Substitutions in a nanobody against a Chloroflexota DUF3291 domain-containing protein

Target, a DUF3291 domain-containing protein from Chloroflexota: MVQSVELYEPKPRIHVVTFFSLKRFTQTLAFMGLNMKIYKFARLQPGYYAGGIRGKWWNKQFYTYTVWEDRDAMLAFVNSEPHKKAIHRIMEFAGTGSCFSEFVSDSPPDWEVAETQLLKPTKYFVPSGIGDRRYR

Starting nanobody, numbered sequentially along the chain: QVQLQESGGGLVQAGGSLRLSCAASGSLFSYDSLGWYRQAPGKQRELVAAIDYDGDLYYANSVKGRFTISRDNAANTVYLQMNSLKPEDTAVYYCNVQRQVAEFRYAPYWGQGTQVTVSS

The two are predicted to dock like this:
């Protein structure tokens, strides 16, 4: 049995949490397939440190969490052709409130932290139709 | 723990072929992610080809149709067959194994690298 004392090294890293609220329930399987492909590609990128995905499929809500050693690694992934192509396709599914938050942390991914960070997102993909004062 | 040693690099003329090998000192698990990466001087290391934990294959667009990644479980070895080589393929090539060690964490193991130089 392998000792796992080095599972997560506490160190300031770039955390990115992405939230998608799907337009229609019927898009769920297509979105999940595409989102998994993007996530698997992210895991193969130099400088990827940690991450996960979570789906509340009964609510059409999906989260992706990635942790990058530094900003150059994160930007190399974001600017890659596979990611750009995948994001273009994913935006077809994005409903109101879809957004992301980028922050620095030295702690492991935590879904409660992710939800808190998304209350003040870095950017909306699809702003709220009622005016976006929750995210100003 | 896994220790990785690349071999098979060298100088080759454009249009030629090389086969890189990566010998693992420990057992490779069937669900390890296996990959070849490369780094040219002054550039960031980039993914060239990978066999993911579920067997899915990835190739960089610049090498699709020319490079093939494979594994030999009996030999604990990962290969990169590189055909139709171009001067732009010149780089140090690194073998990588990623193993899941926790819910959110994959531990990378890297080789020391092997130089591939493609002359025009």
């Amino acid at each position: 049995m392998v000792q796992s004392v080095e599972l997560y090294e506490p160190k300031p890293r770039i955390h990115v949490v992405t939230f998608f609220s799907l337009k229609r329930f019927t898009q769920t399987l297509a979105f999940m397939g595409l989102n998994m492909k993007i996530y698997k590609f992210a895991r193969l990128q130099p400088g990827y440190y940690a991450g996960g995905i979570r789906g509340k499929w009964w609510n059409k809500q999906f989260y992706t969490y990635t942790v990058w050693e530094d900003r150059d690694a994160m930007l190399a992934f974001v600017n890659s052709e596979p990611h750009k192509k995948a994001i273009h396709r994913i935006m077809e599914f994005a409903g109101t409130g879809s957004c992301f938050s980028e922050f620095v942390s030295d702690s492991p991914p935590d879904w409660e932290v992710a939800e808190t960070q998304l209350l003040k997102p870095t950017k909306y993909f699809v702003p709220s139709g009622i005016g976006d004062r929750r995210y100003r | 723990q896994v220790q990785l040693q690349e071999s098979g690099g060298g100088l080759v003329q454009a249009g030629g072929s090389l086969r890189l090998s990566c010998a693992a000192s420990g057992s490779l698990f069937s669900y390890d992610s296996l990959g070849w990466y490369r780094q040219a001087p002054g550039k960031q290391r980039e993914l060239v080809a990978a066999i993911d934990y579920d067997g899915d294959l990835y190739y960089a667009n610049s090498v699709k149709g020319r490079f093939t990644i494979s594994r030999d479980n009996a030999a604990n070895t990962v290969y990169l067959q590189m055909n139709s080589l171009k001067p732009e393929d010149t780089a140090v090539y690194y073998c990588n194994v990623q193993r899941q060690v926790a819910e959110f964490r994959y531990a990378p193991y890297w080789g020391q690298g092997t130089q591939v130089t493609v002359s025009s």

All structures and outcomes were predicted by computation, and none was measured in an experiment.

Round 1. D56L replaced a CDR2 aspartate that formed a salt bridge with target K40. The substitution amounted to a downgrade in predicted binding from the starting design, which remained the incumbent. The variant could not be placed reliably on the target, but loss of the charge pairing was a plausible cause.

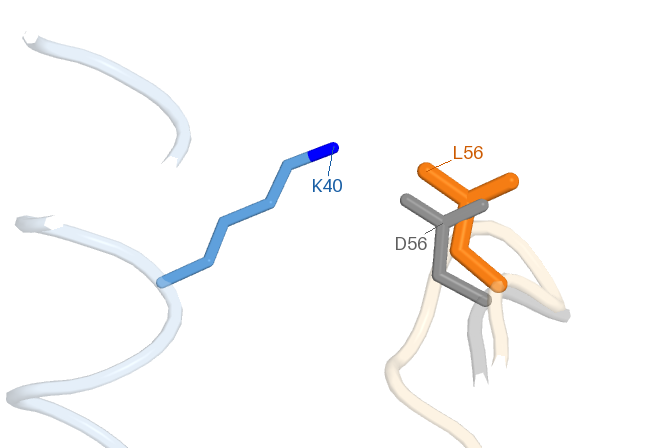
D56L beside target K40, with the old side chain in gray, the new one in orange and the target in blue. These views use one predicted model apiece and draw its polar contacts as dashes; the text counts only contacts that most of the models share.

Round 2. Y58S removed a CDR2 aromatic ring that only grazed target F41 and L44. Predicted affinity was greatly diminished versus the incumbent. No dependable pose emerged. The ring may have sheltered this hydrophobic patch more than its light contacts suggested, a role serine would be too small to fill.

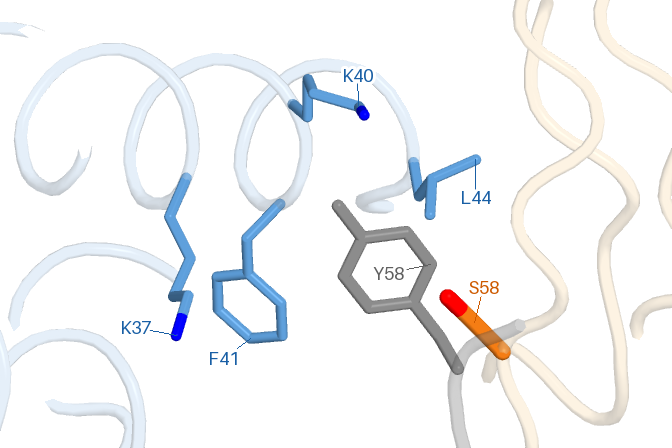
Y58S with target K37, K40, F41 and L44.

Round 3. D54L exchanged another CDR2 aspartate salt-bridged to target K40. The mutant showed diminished target binding in the prediction. Leucine rested against K40 without pairing with its charge, and binder D52 lost its salt bridge to target R43. Nonpolar contact apparently did not make up for the lost electrostatic attraction.

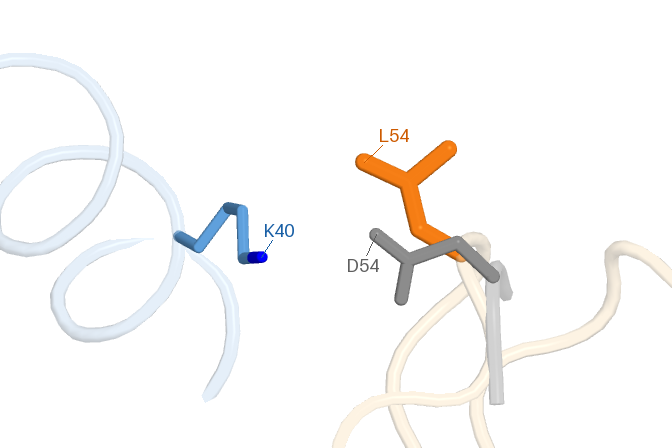
D54L with target K40.

Round 4. Q98E altered a CDR3 glutamine that hydrogen-bonded to the backbone of target R43. Computed affinity afterward stood far below that of the incumbent. The binding geometry was uncertain, but glutamate, although similar in shape, lacks the amide that can donate a hydrogen bond to a backbone carbonyl, which probably mattered here.

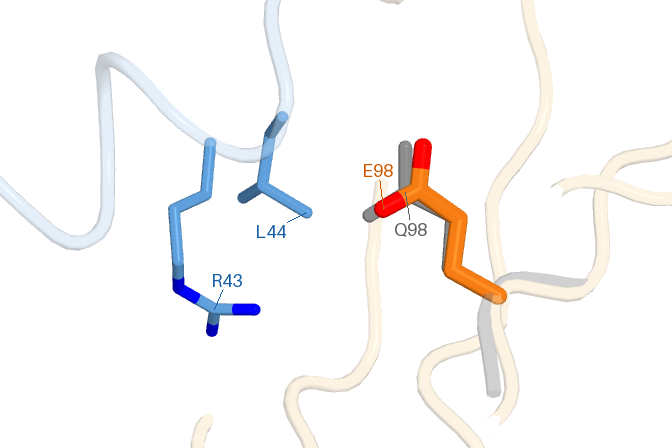
Q98E, laid onto the earlier design's pose, with target R43 and L44.

Round 5. Here S33R/F104W was examined. In CDR1, S33 lightly touched target R43. In CDR3, F104 lay against target G51, G52, P109 and W111 and shared a backbone hydrogen bond with G51. Modelled binding was sharply diminished by the pair, and no trustworthy pose was found. Arginine may have been repelled by R43, or tryptophan may have been too bulky, but the two effects could not be separated.

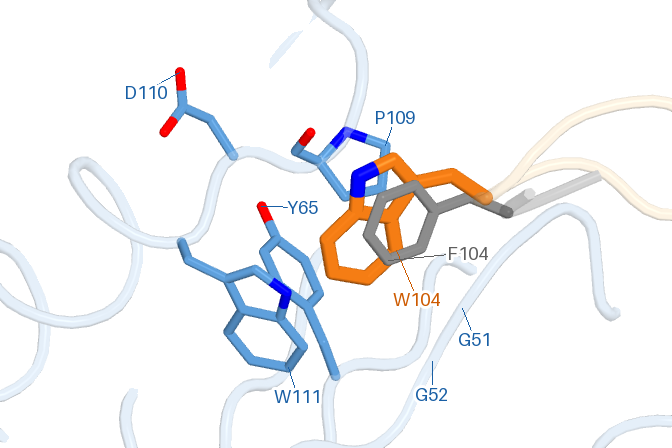
F104W with target G51, G52, Y65, P109, D110 and W111.

Round 6. Y58E placed an acid where the CDR2 tyrosine had brushed target F41 and L44. It was a large downgrade to predicted binding, and the new contacts could not be assigned. Both serine and glutamate had now fared poorly, suggesting that this hydrophobic patch favored an aromatic neighbor over a small polar or charged one.

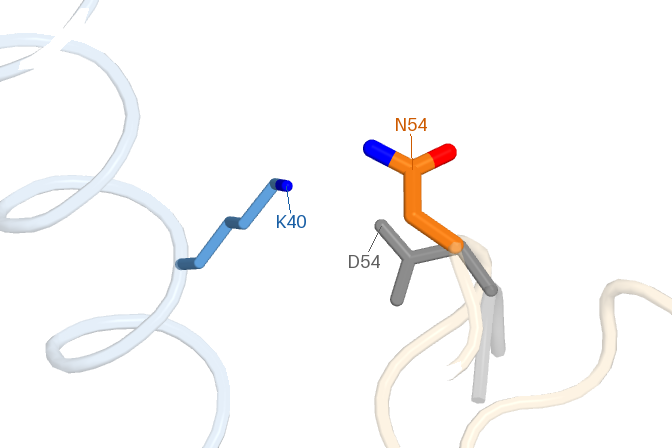
Y58E with target K37, K40, F41 and L44.

Round 7. D54N converted the CDR2 aspartate paired with target K40 into its neutral amide. Expected affinity fell steeply versus the incumbent, and the complex had no well-defined pose. Because asparagine keeps the size of aspartate, the result pointed to the missing charge, as with leucine. The contacts did not explain why asparagine cost more.

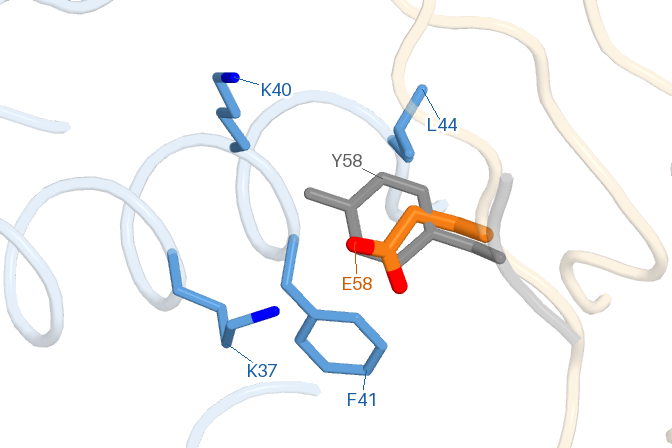
D54N with target K40.

Round 8. R99E reversed the charge of a CDR3 residue with no persistent target contact. The mutant showed enhanced predicted binding and became the incumbent. E99 likewise made no stable contact. Elsewhere, binder R105 gained a hydrogen bond to the backbone of target L7, while binder D52 and Y53 lost their interactions with target R43. The benefit was presumably indirect, perhaps through loop conformation or a better charge match to the basic site.

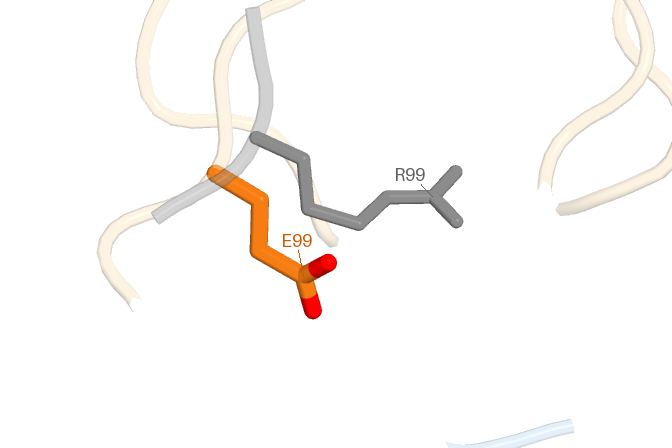
R99E, with no target residue near enough to be drawn.

Round 9. S33L/Y109D changed a CDR1 serine that now grazed target L44 and a CDR3 tyrosine that lay against target Q3. Predicted affinity stood above that of the incumbent, and both substitutions were carried forward. The pose shifted: L33 nestled against target R43 and L44, while D109 sat near the like charge of target E9. Binder D32 gained a salt bridge to R43, and binder R45 and Q98 met target P46 and Y48, respectively. Binder A50 and Y58 lost their respective packing against target L44 and F41, and F104 lost its backbone bond to target G51. Added hydrophobic contact and the new salt bridge may have outweighed these costs, but neither substitution could be credited alone.

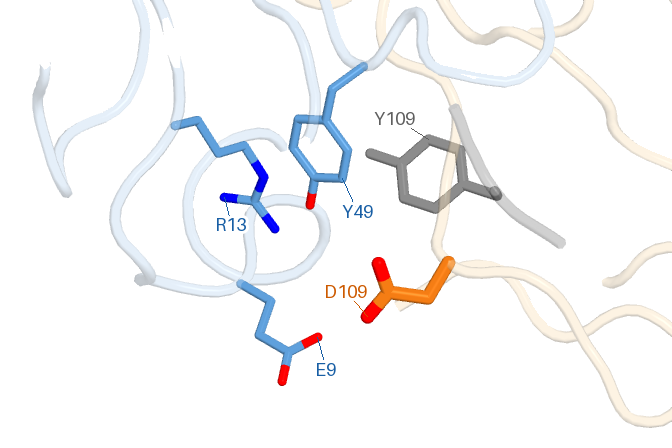
Y109D, with the old binder laid onto the new pose, beside target E9, R13 and Y49.

Round 10. A107W was examined next. This CDR3 alanine contacted target Y48 and Y49 and formed a backbone-to-backbone hydrogen bond with Y49. Computed binding was greatly diminished by the change. Tryptophan kept only the Y48 contact, and the binder's framework lost packing between Y37 and target L44 and P46, and between R45 and P46. The large ring probably wedged apart closely fitted surfaces.

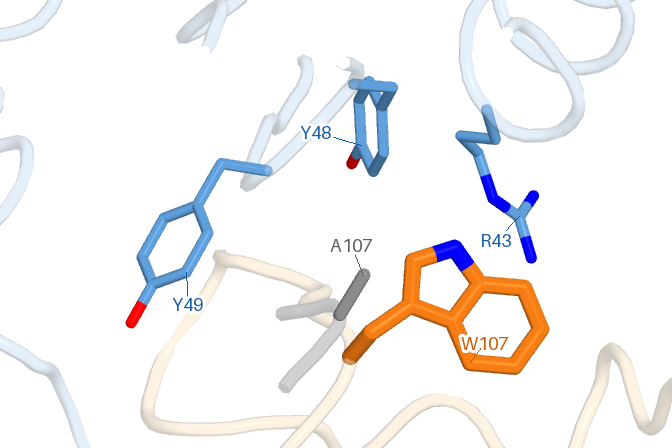
A107W with target R43, Y48 and Y49.

Round 11. P108R replaced a CDR3 proline that had no consistent contact with the target. It counted as an upgrade to predicted binding and was kept in the new incumbent. Arginine lay against target Y49, although binder W110 lost contact with target P46. A long cationic side chain suits an aromatic surface, and removing proline may also have relaxed the loop.

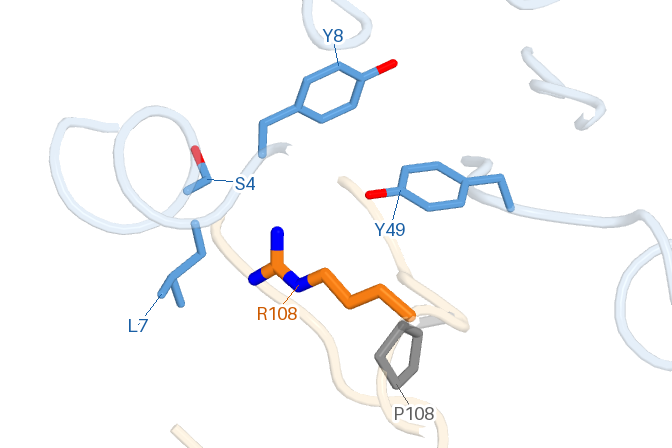
P108R with target S4, L7, Y8 and Y49.

Round 12. R108W exchanged that arginine, which rested on target Y49, for tryptophan. Modelled affinity was diminished versus the incumbent. In a shifted pose, W108 contacted target V5 and Y48 instead. Binder L33 and D52 gained packing against target K40, and binder A50 against target L44, but binder Y37 and R45 left target P46, and Q98 left Y48. The rigid ring seemed to find its contacts at the expense of a better overall fit.

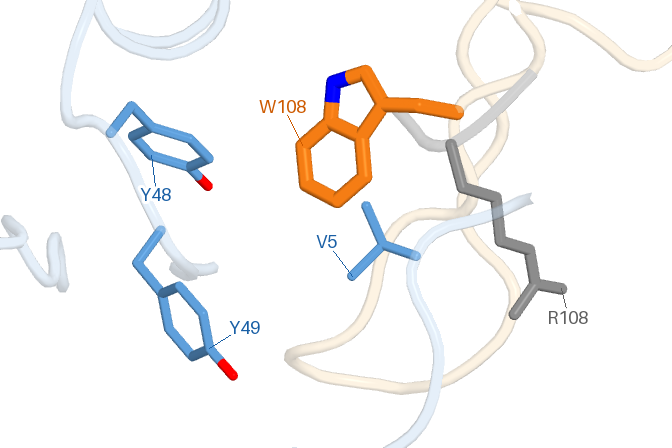
R108W, with the old binder laid onto the new pose, beside target V5, Y48 and Y49.

Round 13. D52V removed a CDR2 carboxylate that by now formed a salt bridge with target K40. The mutant's predicted binding was roughly preserved, and the incumbent stayed. Valine made no lasting contact, but binder D56 took up a salt bridge with K40, which probably compensated. Binder W110 also regained target P46, while L33 lost target L44 and R108 lost target Y49.

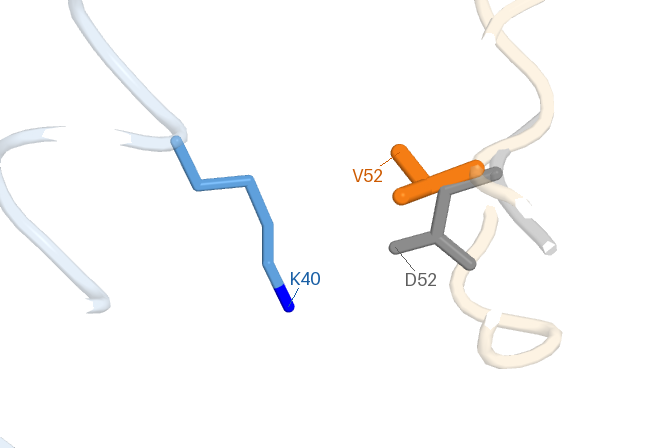
D52V with target K40.

Round 14. Q98S/A107G shortened two CDR3 residues that both contacted target Y48. Q98 also hydrogen-bonded to the backbone and side chain of target R43, and A107 to the backbone of target Y49. Expected affinity stood far below that of the incumbent. S98 scarcely reached R43, G107 kept only its backbone bond, and binder D56 gained a salt bridge with target K40. The lost hydrogen bonds and Y48 packing were likely causes, although each substitution's share was unknown.

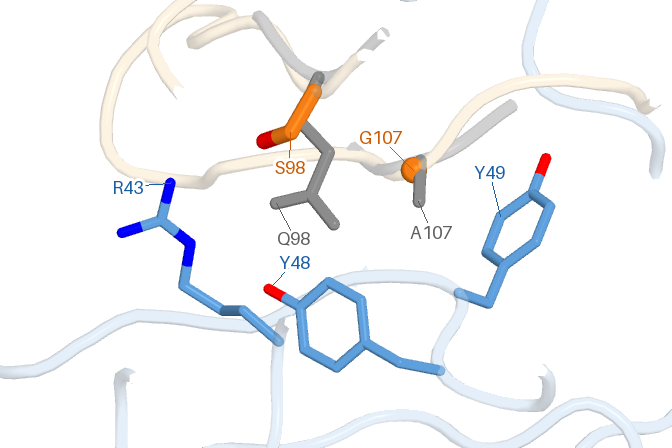
Q98S/A107G with target R43, Y48 and Y49.

Round 15. This round examined A50I, at a CDR2 alanine in marginal contact with target L44. Predicted binding was strongly diminished by it. Isoleucine packed against L44, but binder D54 lost its salt bridge to target K40. The branched side chain may have pushed CDR2 away from a more valuable interaction.

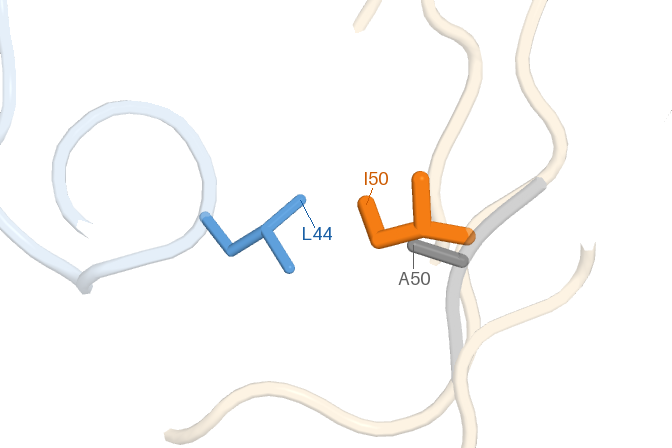
A50I with target L44.

Round 16. D54E lengthened the CDR2 acid paired with target K40 by one methylene. It was an essentially neutral substitution for computed binding and was not adopted. Glutamate kept the salt bridge. Together with the leucine and asparagine variants, this suggested that negative charge mattered more here than exact length.

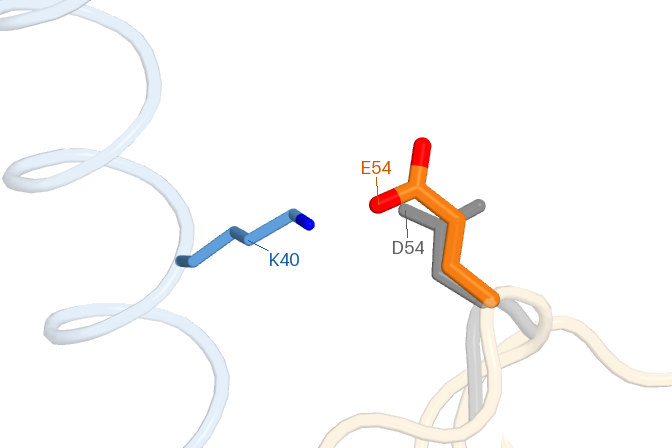
D54E with target K40.

Round 17. E103Q neutralized a CDR3 glutamate that formed a salt bridge with target R54 and both hydrogen-bonded to and lay against target W111. Predicted affinity was approximately retained, and the incumbent was unchanged. Glutamine lost the salt bridge but kept both W111 interactions, implying that this charge pair contributed little.

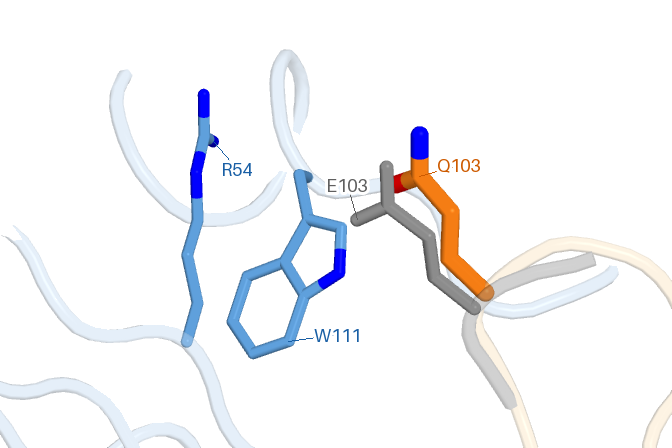
E103Q with target R54 and W111.

The best design overall was that of round 11, which carried S33L/R99E/P108R/Y109D. Its predicted binding was far better than that of the starting nanobody, and its interface was modelled with confidence.

Final nanobody: QVQLQESGGGLVQAGGSLRLSCAASGSLFSYDLLGWYRQAPGKQRELVAAIDYDGDLYYANSVKGRFTISRDNAANTVYLQMNSLKPEDTAVYYCNVQEQVAEFRYARDWGQGTQVTVSS

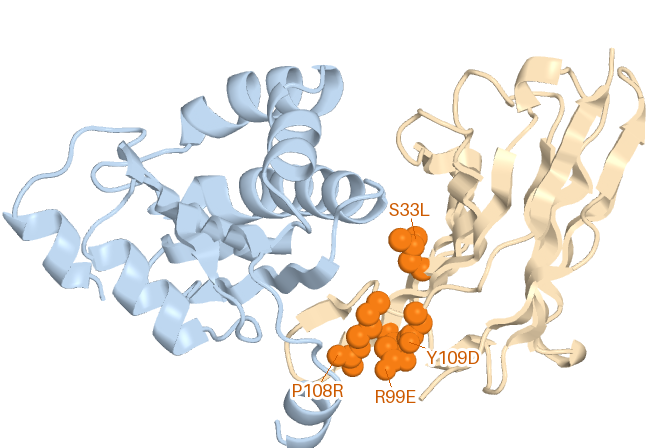
The final complex, with the target in pale blue, the binder in pale orange and the side chains that differ from the start as orange spheres.

The predictions favored a binder that met target K40 and R43 with acidic side chains. Binder position 54 needed aspartate or glutamate, and D32 paired with R43. Binder D52 was replaceable, apparently because D56 could stand in, whereas replacing D56 in the starting design was costly. Around target L44 and P46, the favored binder surface comprised L33, an aromatic Y58 and the framework residues Y37, R45 and L47, with a small alanine at position 50.

In CDR3, the predictions favored glutamine at 98 for hydrogen bonding to target R43, alanine at 107 for a close approach to target Y48 and Y49, and arginine over proline or tryptophan at 108. Glutamate was preferred to arginine at 99, and either glutamate or glutamine served at 103. Binder F104, R105 and Y106 covered the target surface around Y39, G51, P109 and W111, although none was tested alone. The changes to avoid were added bulk at binder positions 50 and 107, loss of charge at 54, removal of the ring at 58 and loss of the amide at 98.